Q: The target is a Nocardia protein containing a ParB N-terminal domain, with this sequence: MQTVAERTEYLVETVTGVNPVHEVQDHAKLAILTESMREHGWQGPPLVIDGDQAITGAHRFAAAENLRGDGIDIRFPVVQVAALADEYGIGWPEIRAEHTEYDSYIELIDRLPADVVDYFGLDLH

The starting design is a 93-residue minibinder: SKYTVSSFKFEYDGNTYEIYMVEEDGKADAIALLDKDGEFYFFPYADNPKIKADGDKIIITTDDAKYTIDLDKGKVYKDGDPYYSKKITITQD

Computed backbone of the complex, before any changes:
Amino acid sequence: MQTVAERTEYLVETVTGVNPVHEVQDHAKLAILTESMREHGWQGPPLVIDGDQAITGAHRFAAAENLRGDGIDIRFPVVQVAALADEYGIGWPEIRAEHTEYDSYIELIDRLPADVVDYFGLDLH
Amino acid sequence: SKYTVSSFKFEYDGNTYEIYMVEEDGKADAIALLDKDGEFYFFPYADNPKIKADGDKIIITTDDAKYTIDLDKGKVYKDGDPYYSKKITITQD
């Protein structure tokens, strides 16, 4: 039986920039992640994005930007939300047609398996 | 605010772990443990920490409290009482 990481690996793309989900609120966490990423590179699962808009990973993106400001090029893995929906048999175009943008992400999360939501950190609160 | 981070590594059972300590404007603000699987345990407050490994436990003694991280169970205790019941994942925003 495949893990979520194994099943979704073929969907992963590598990019250098996205629009972040929100401003960072936990600056102590940001500082720690920046220094950990400096040593280890990208950590944790891919960001989930919709086009060039990230839905996850505000602190990890901010840490990567801190490192880029220091001249360290951090490239990071992403998965398109539409591709993720398709992998799990969820009709993303229908959801998008029936909901506002934010509500469409909530509806997708409600339909995704819980282990997928947990793995990608798809808590939008 | 100015955040300053220091860190050190230690070995347990053939694996490397890292402790990060962050100060905000010269005052202790947070400590984090990066475990062998790349998972973080975050502690929101820690003044004057003294940190040691004791077998499968990391003991962080501060002016205010004694924290124990049980590496086998993935649990954190503050003065013997449960403080965290699960890992705080890197993905949490």

Where do they meet?

A: The binder's strands lie against the target's helix from His27 to His40, while its tail reaches toward the target's Gln43, Pro45 and Gly57 to Arg60. Every structure and binding effect here is computed, not measured.

Q: The first mutant puts leucine in place of the binder's Tyr3, which packs on target His27 and Ala28, and histidine in place of Glu18, which hydrogen-bonds to target His40. Upgrade or downgrade?

A: A large predicted downgrade. No reliable pose emerges, so neither change can be singled out.

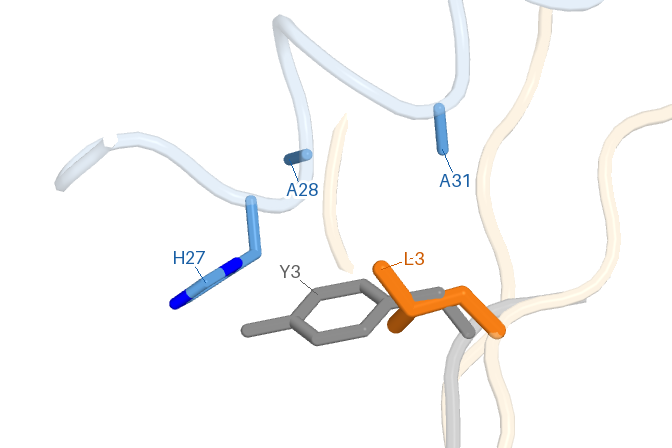
Leucine in place of Tyr3 near target His27, Ala28 and Ala31, with the old side chain gray, the new orange and the target blue. Each close-up shows one of several predicted models, with close polar atoms joined by dashes; the text follows the consensus of the predictions, so the two can differ.

Q: Next comes threonine in place of Leu34, which grazes target Ser36, His40 and Gln43, with valine in place of Phe42, which rests on target Lys29 and Ile32. How does binding respond?

A: Predicted binding is reduced. Neither new residue keeps a steady contact, probably because both are too short to reach the helix.

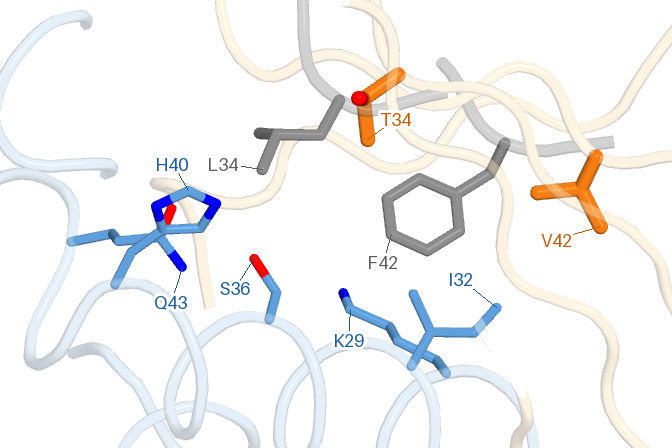
Valine in place of Phe42 and threonine in place of Leu34, near target Lys29, Ile32 and Ser36.

Q: Say phenylalanine replaces both Val22, which packs on target Ala28 and Ile32, and Asp29, which brushes that alanine. Gain, loss or no real change?

A: A large predicted loss, with no dependable pose. The rings may need more room than this close fit offers.

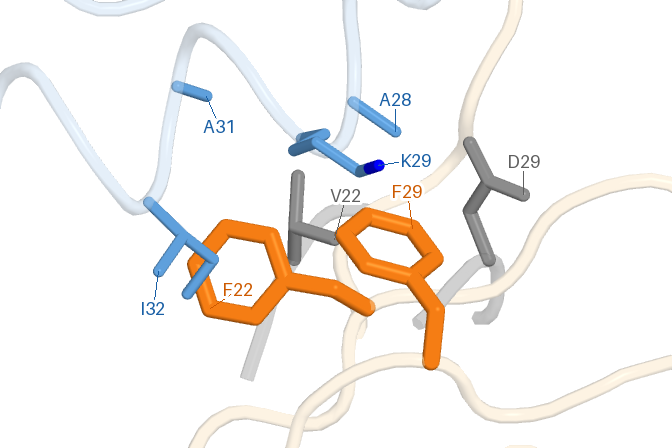
Phenylalanine in place of Val22 and Asp29, near target Ala28 and Ile32.

Q: Now leucine replaces both Ala46, which has no steady target contact, and Thr91, which lies on target Pro45. Is stronger binding predicted?

A: Yes, and this becomes the best design so far. Leu91 packs on target Gln43 and Arg60, and its backbone hydrogen-bonds to that arginine. The larger nonpolar side chain may seat the tail better. Leu46 makes no steady contact, though it could act indirectly.

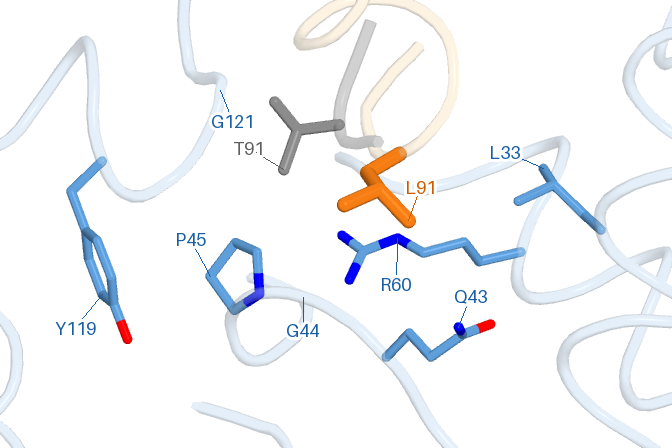
Leucine in place of Thr91, near target Gln43, Pro45 and Arg60.

Q: On that design, take valine in place of Tyr3, over target His27 and Ala28, and proline in place of Glu18, the partner of target His40. A step up or down?

A: Far down, the predictions say. Val3 only skims target His27 and Ala31, and Pro18 loses the hydrogen bond. Proline may also distort its strand.

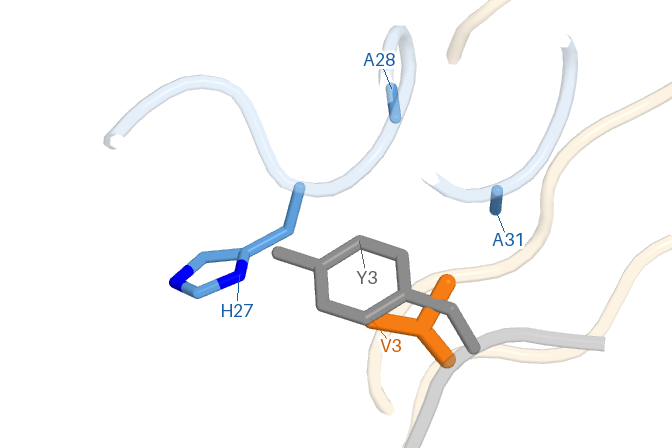
Valine in place of Tyr3, near target His27, Ala28 and Ala31.

Q: Phe40 now packs on target Ser36 and Gln43, while Asp93 hydrogen-bonds to target His22 and the backbone of Ala58 and His59. What follows from valine in place of Phe40 and leucine in place of Asp93?

A: Sharply reduced predicted binding, and the pose is uncertain. Losing the ring's surface or the carboxylate's hydrogen bonds could each explain it.

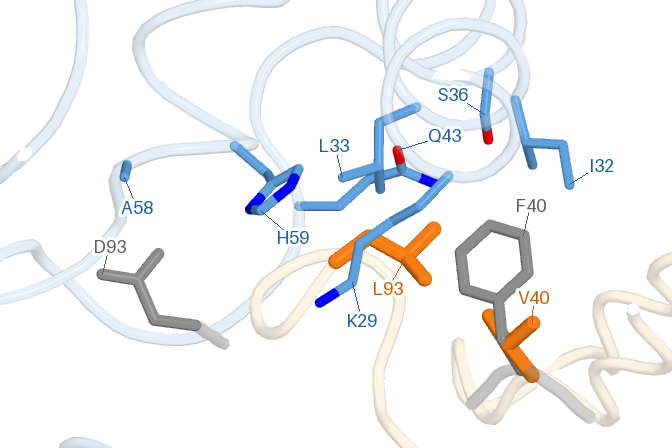
Leucine in place of Asp93 and valine in place of Phe40, laid onto the earlier pose near target Ser36, Ala58 and His59.

Q: Glu18 bonds to target His40 but sits near the like-charged Glu39. Suppose arginine replaces it, and methionine replaces Asp93, with its bonds around target Ala58. Gain or loss?

A: A heavy predicted loss. Arg18 forms a salt bridge with target Glu39, but the binder's Lys9 loses its own, and the His40 bond disappears. Met93 packs on target Lys29, Leu33 and His59. These contacts apparently cannot make up for what the acids provide.

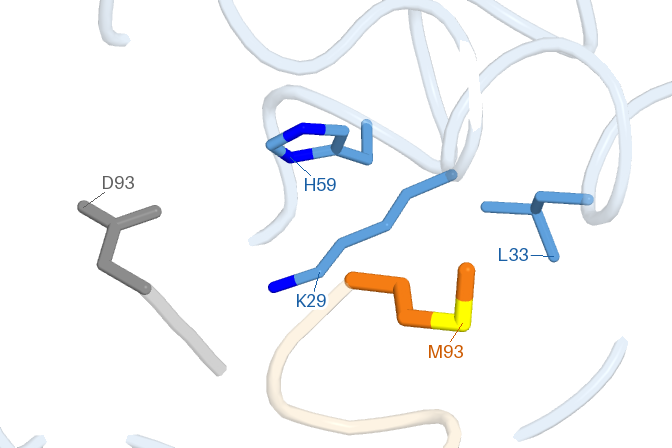
Methionine in place of Asp93 near target Lys29, Leu33 and His59, with the old binder laid onto the new pose.

Q: Tyr20 packs on target Ile32 and hydrogen-bonds to Ser36, which Phe40 also touches. With histidine in place of Tyr20 and leucine in place of Phe40, is binding expected to strengthen?

A: No, it appears much weaker. His20 keeps the packing without the hydrogen bond, and Leu40 hardly reaches the target. Both may be too short.

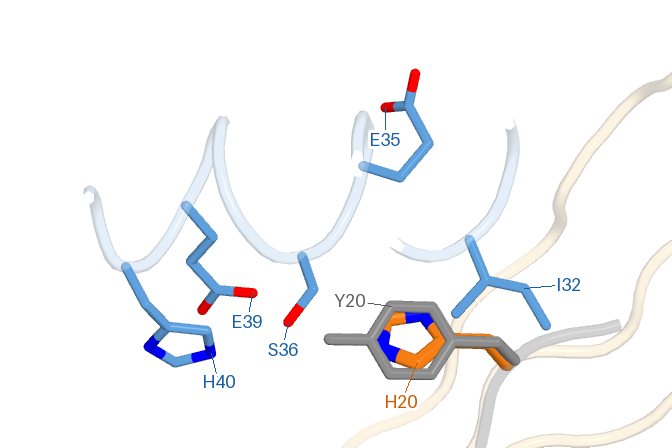
Histidine in place of Tyr20, near target Ile32 and Ser36.

Q: Consider aspartate in place of Glu18, beside target Glu39 and His40, and methionine in place of Ala30, which grazes target Ala28. Upgrade or downgrade?

A: A predicted downgrade. Asp18 keeps the His40 bond and Met30 packs on target Ala28 and Ile32, while the binder's Phe42 loses Ile32. Methionine may displace that ring, but the contacts give no clear explanation.

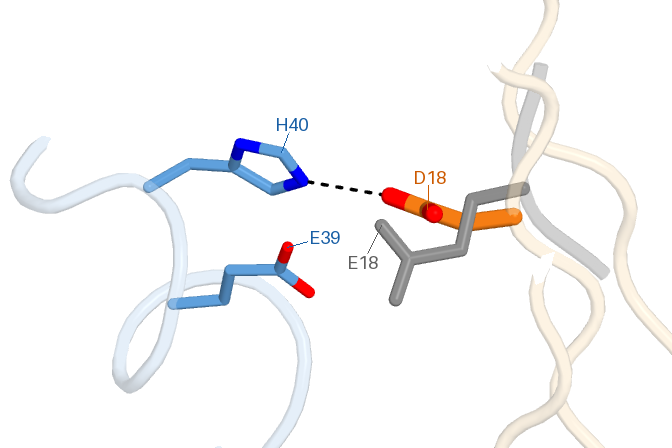
Aspartate in place of Glu18, near target Glu39 and His40.

Q: What is the effect of lysine in place of Ser7, which has no steady contact, and asparagine in place of Thr89, whose backbone hydrogen-bonds to target Lys29?

A: Predicted binding is enhanced, making this the best design so far. Lys7 joins Lys9 in pairing with target Glu39, while Asn89 has no steady contact. The added salt bridge is the likelier cause, though the changes come together.

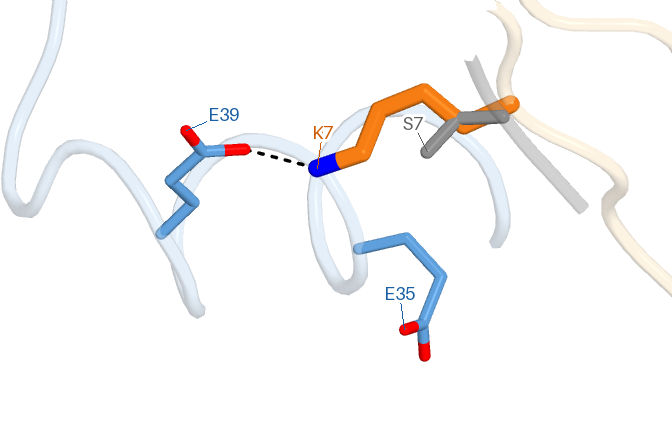
Lysine in place of Ser7, near target Glu35 and Glu39.

Q: From there, say methionine replaces Tyr20, which bonds to target Ser36, and tyrosine replaces Leu91, which packs on target Gln43 and Gly44. Gain or loss?

A: A predicted loss. Tyr91 spreads onto target Leu33, Pro45 and Arg60, but Met20 keeps only Ile32, and the binder's Asp93 loses its salt bridge to Arg60. The missing polar contacts may outweigh the wider packing.

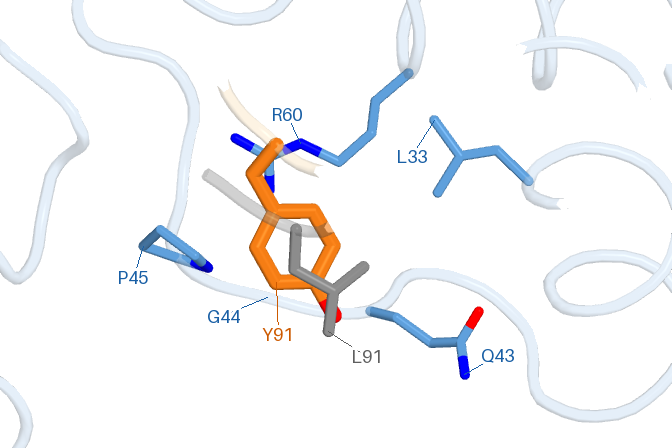
Tyrosine in place of Leu91, near target Gln43, Pro45 and Arg60.

Q: Take leucine in place of Phe40, now on target Ile32 and Ser36, and glycine in place of Leu91, on target Gln43 and Gly44. Is that predicted to bind more strongly?

A: No, more weakly. Leu40 holds only Ile32, and Gly91 makes just glancing contacts. The binder's Ile90 also leaves target Lys29 and Ile32, suggesting that glycine loosens the tail.

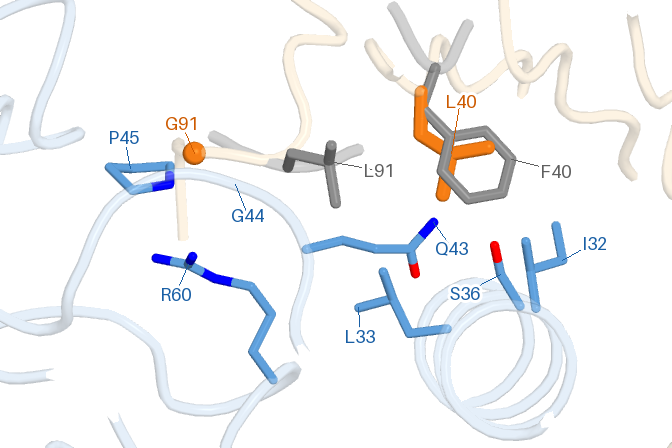
Glycine in place of Leu91 and leucine in place of Phe40, near target Ile32, Ser36 and Gln43.

Q: How about glutamate in place of Lys9, which pairs with target Glu39, and tyrosine in place of Leu34, lightly touching target Ser36, His40 and Gln43? Up or down?

A: A steep predicted downgrade. Tyr34 packs on His40, but Glu9 faces Glu39, probably turning attraction into repulsion.

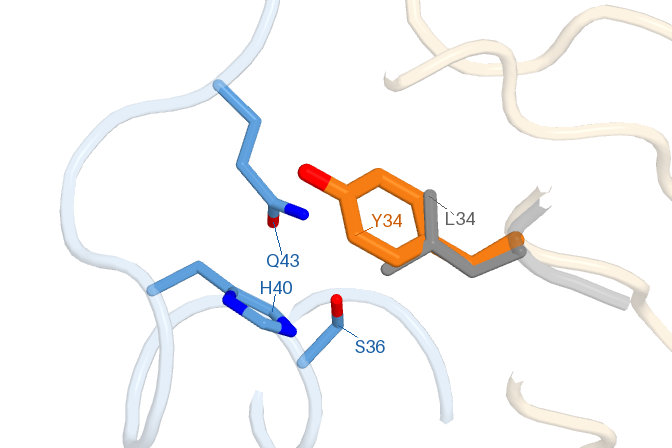
Tyrosine in place of Leu34, near target Ser36, His40 and Gln43.

Q: Phe42 packs on target Asp26, Ala28, Lys29 and Ile32, and Ile90 on target Lys29, Ile32 and Leu33. What does methionine in place of each do?

A: It enhances predicted binding, giving the best design so far. The methionines keep those contacts except Asp26, while the binder's Val5 gains Ile32 and Phe40 gains Leu33. Long, flexible side chains may mould to this helix, offering reach that valine lacks at position 42.

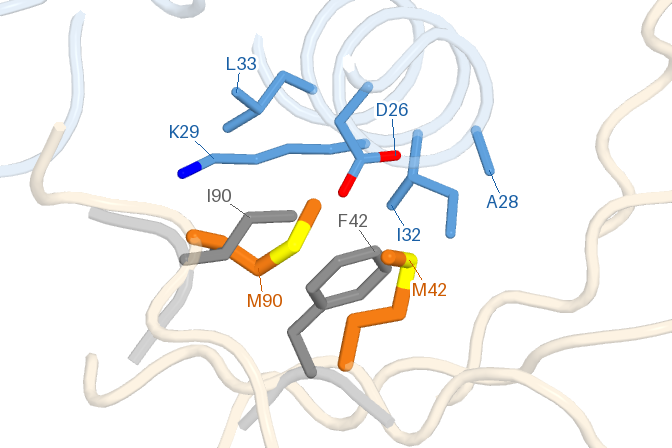
Methionine in place of Phe42 and Ile90, near target Lys29, Ile32 and Leu33.

Q: Building on that, say methionine replaces Tyr3, on target His27 and Ala28, and phenylalanine replaces Leu34, still grazing target Ser36, His40 and Gln43. Gain or loss?

A: A large predicted loss. Met3 packs on target His27 and Ala31, and Phe34 on Ile32, but the binder's Val5 and Ala32 lose Ile32 and Tyr20 loses its Ser36 bond. The changes may shift the sheet against the helix.

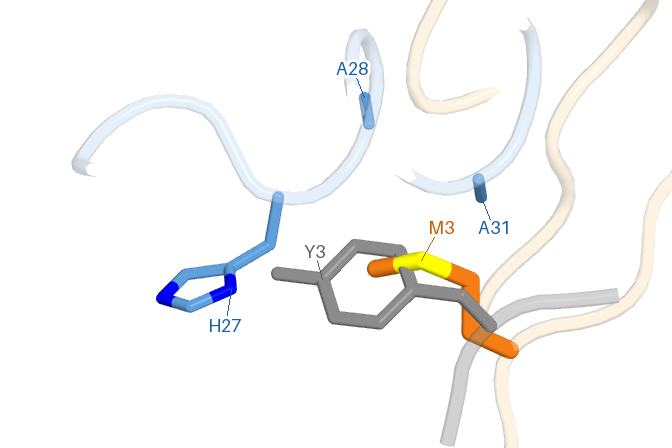
Methionine in place of Tyr3, near target His27, Ala28 and Ala31.

Q: With methionine in place of Lys7, paired with target Glu39, and tyrosine in place of Phe40, on target Ile32, Leu33 and Ser36, is tighter binding expected?

A: No, it appears far weaker. Met7 cannot form the salt bridge. Tyr40 hydrogen-bonds to target Ser36 and Gln43 but gives up Ile32 and Leu33, and the binder's Tyr20 loses its Ser36 bond, perhaps through competition.

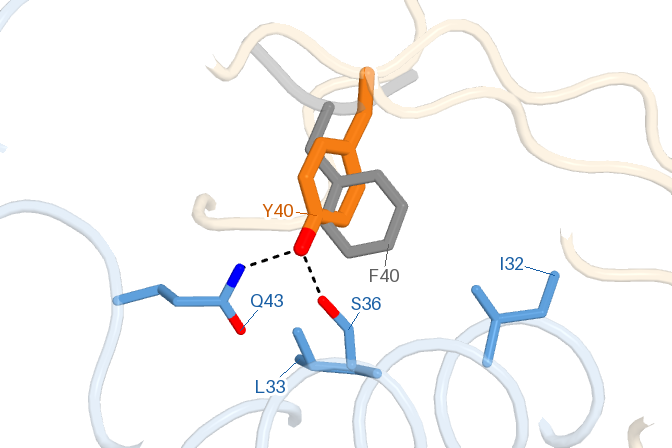
Tyrosine in place of Phe40, near target Ile32, Leu33, Ser36 and Gln43.

Q: Which design is best overall?

A: The one carrying Lys7, Met42, Leu46, Asn89, Met90 and Leu91. It is predicted to bind far better than the start, with a confidently modelled interface.

Its sequence is: SKYTVSKFKFEYDGNTYEIYMVEEDGKADAIALLDKDGEFYMFPYLDNPKIKADGDKIIITTDDAKYTIDLDKGKVYKDGDPYYSKKINMLQD

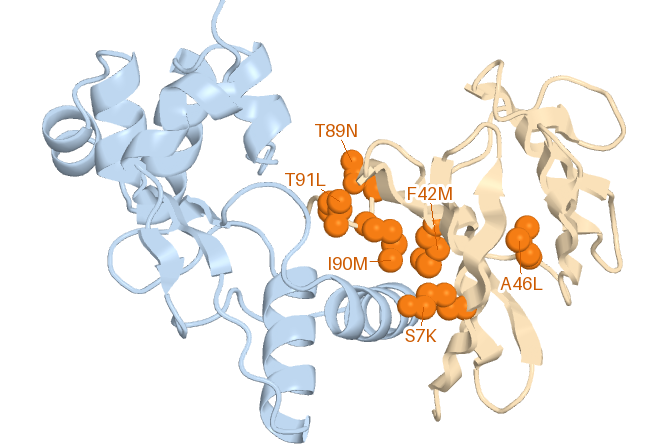
The final complex, with the target pale blue, the binder pale orange and the changed side chains as orange spheres.

Q: What does this target want from a binder?

A: The predictions favor nonpolar cover for target Ala28, Lys29, Ile32 and Leu33, supplied by the binder's Val5, Val22, Ala32, Phe40, Met42 and Met90. Around that core, they favor Tyr3 against target His27, Tyr20 bonding to target Ser36, Glu18 bonding to target His40, and lysines at 7 and 9 facing target Glu39. In the tail, they favor Leu91 beside target Gln43 and the acidic Asp93 between target Lys29 and His59.

Since changes come in pairs, individual blame is inferred. Still, the predictions argue against replacing Tyr3, Glu18, Tyr20 or Phe40, putting rings at binder positions 22, 29 or 34, shrinking 42 or 91, and removing the positive charges at 7 and 9 or the negative charge at 93.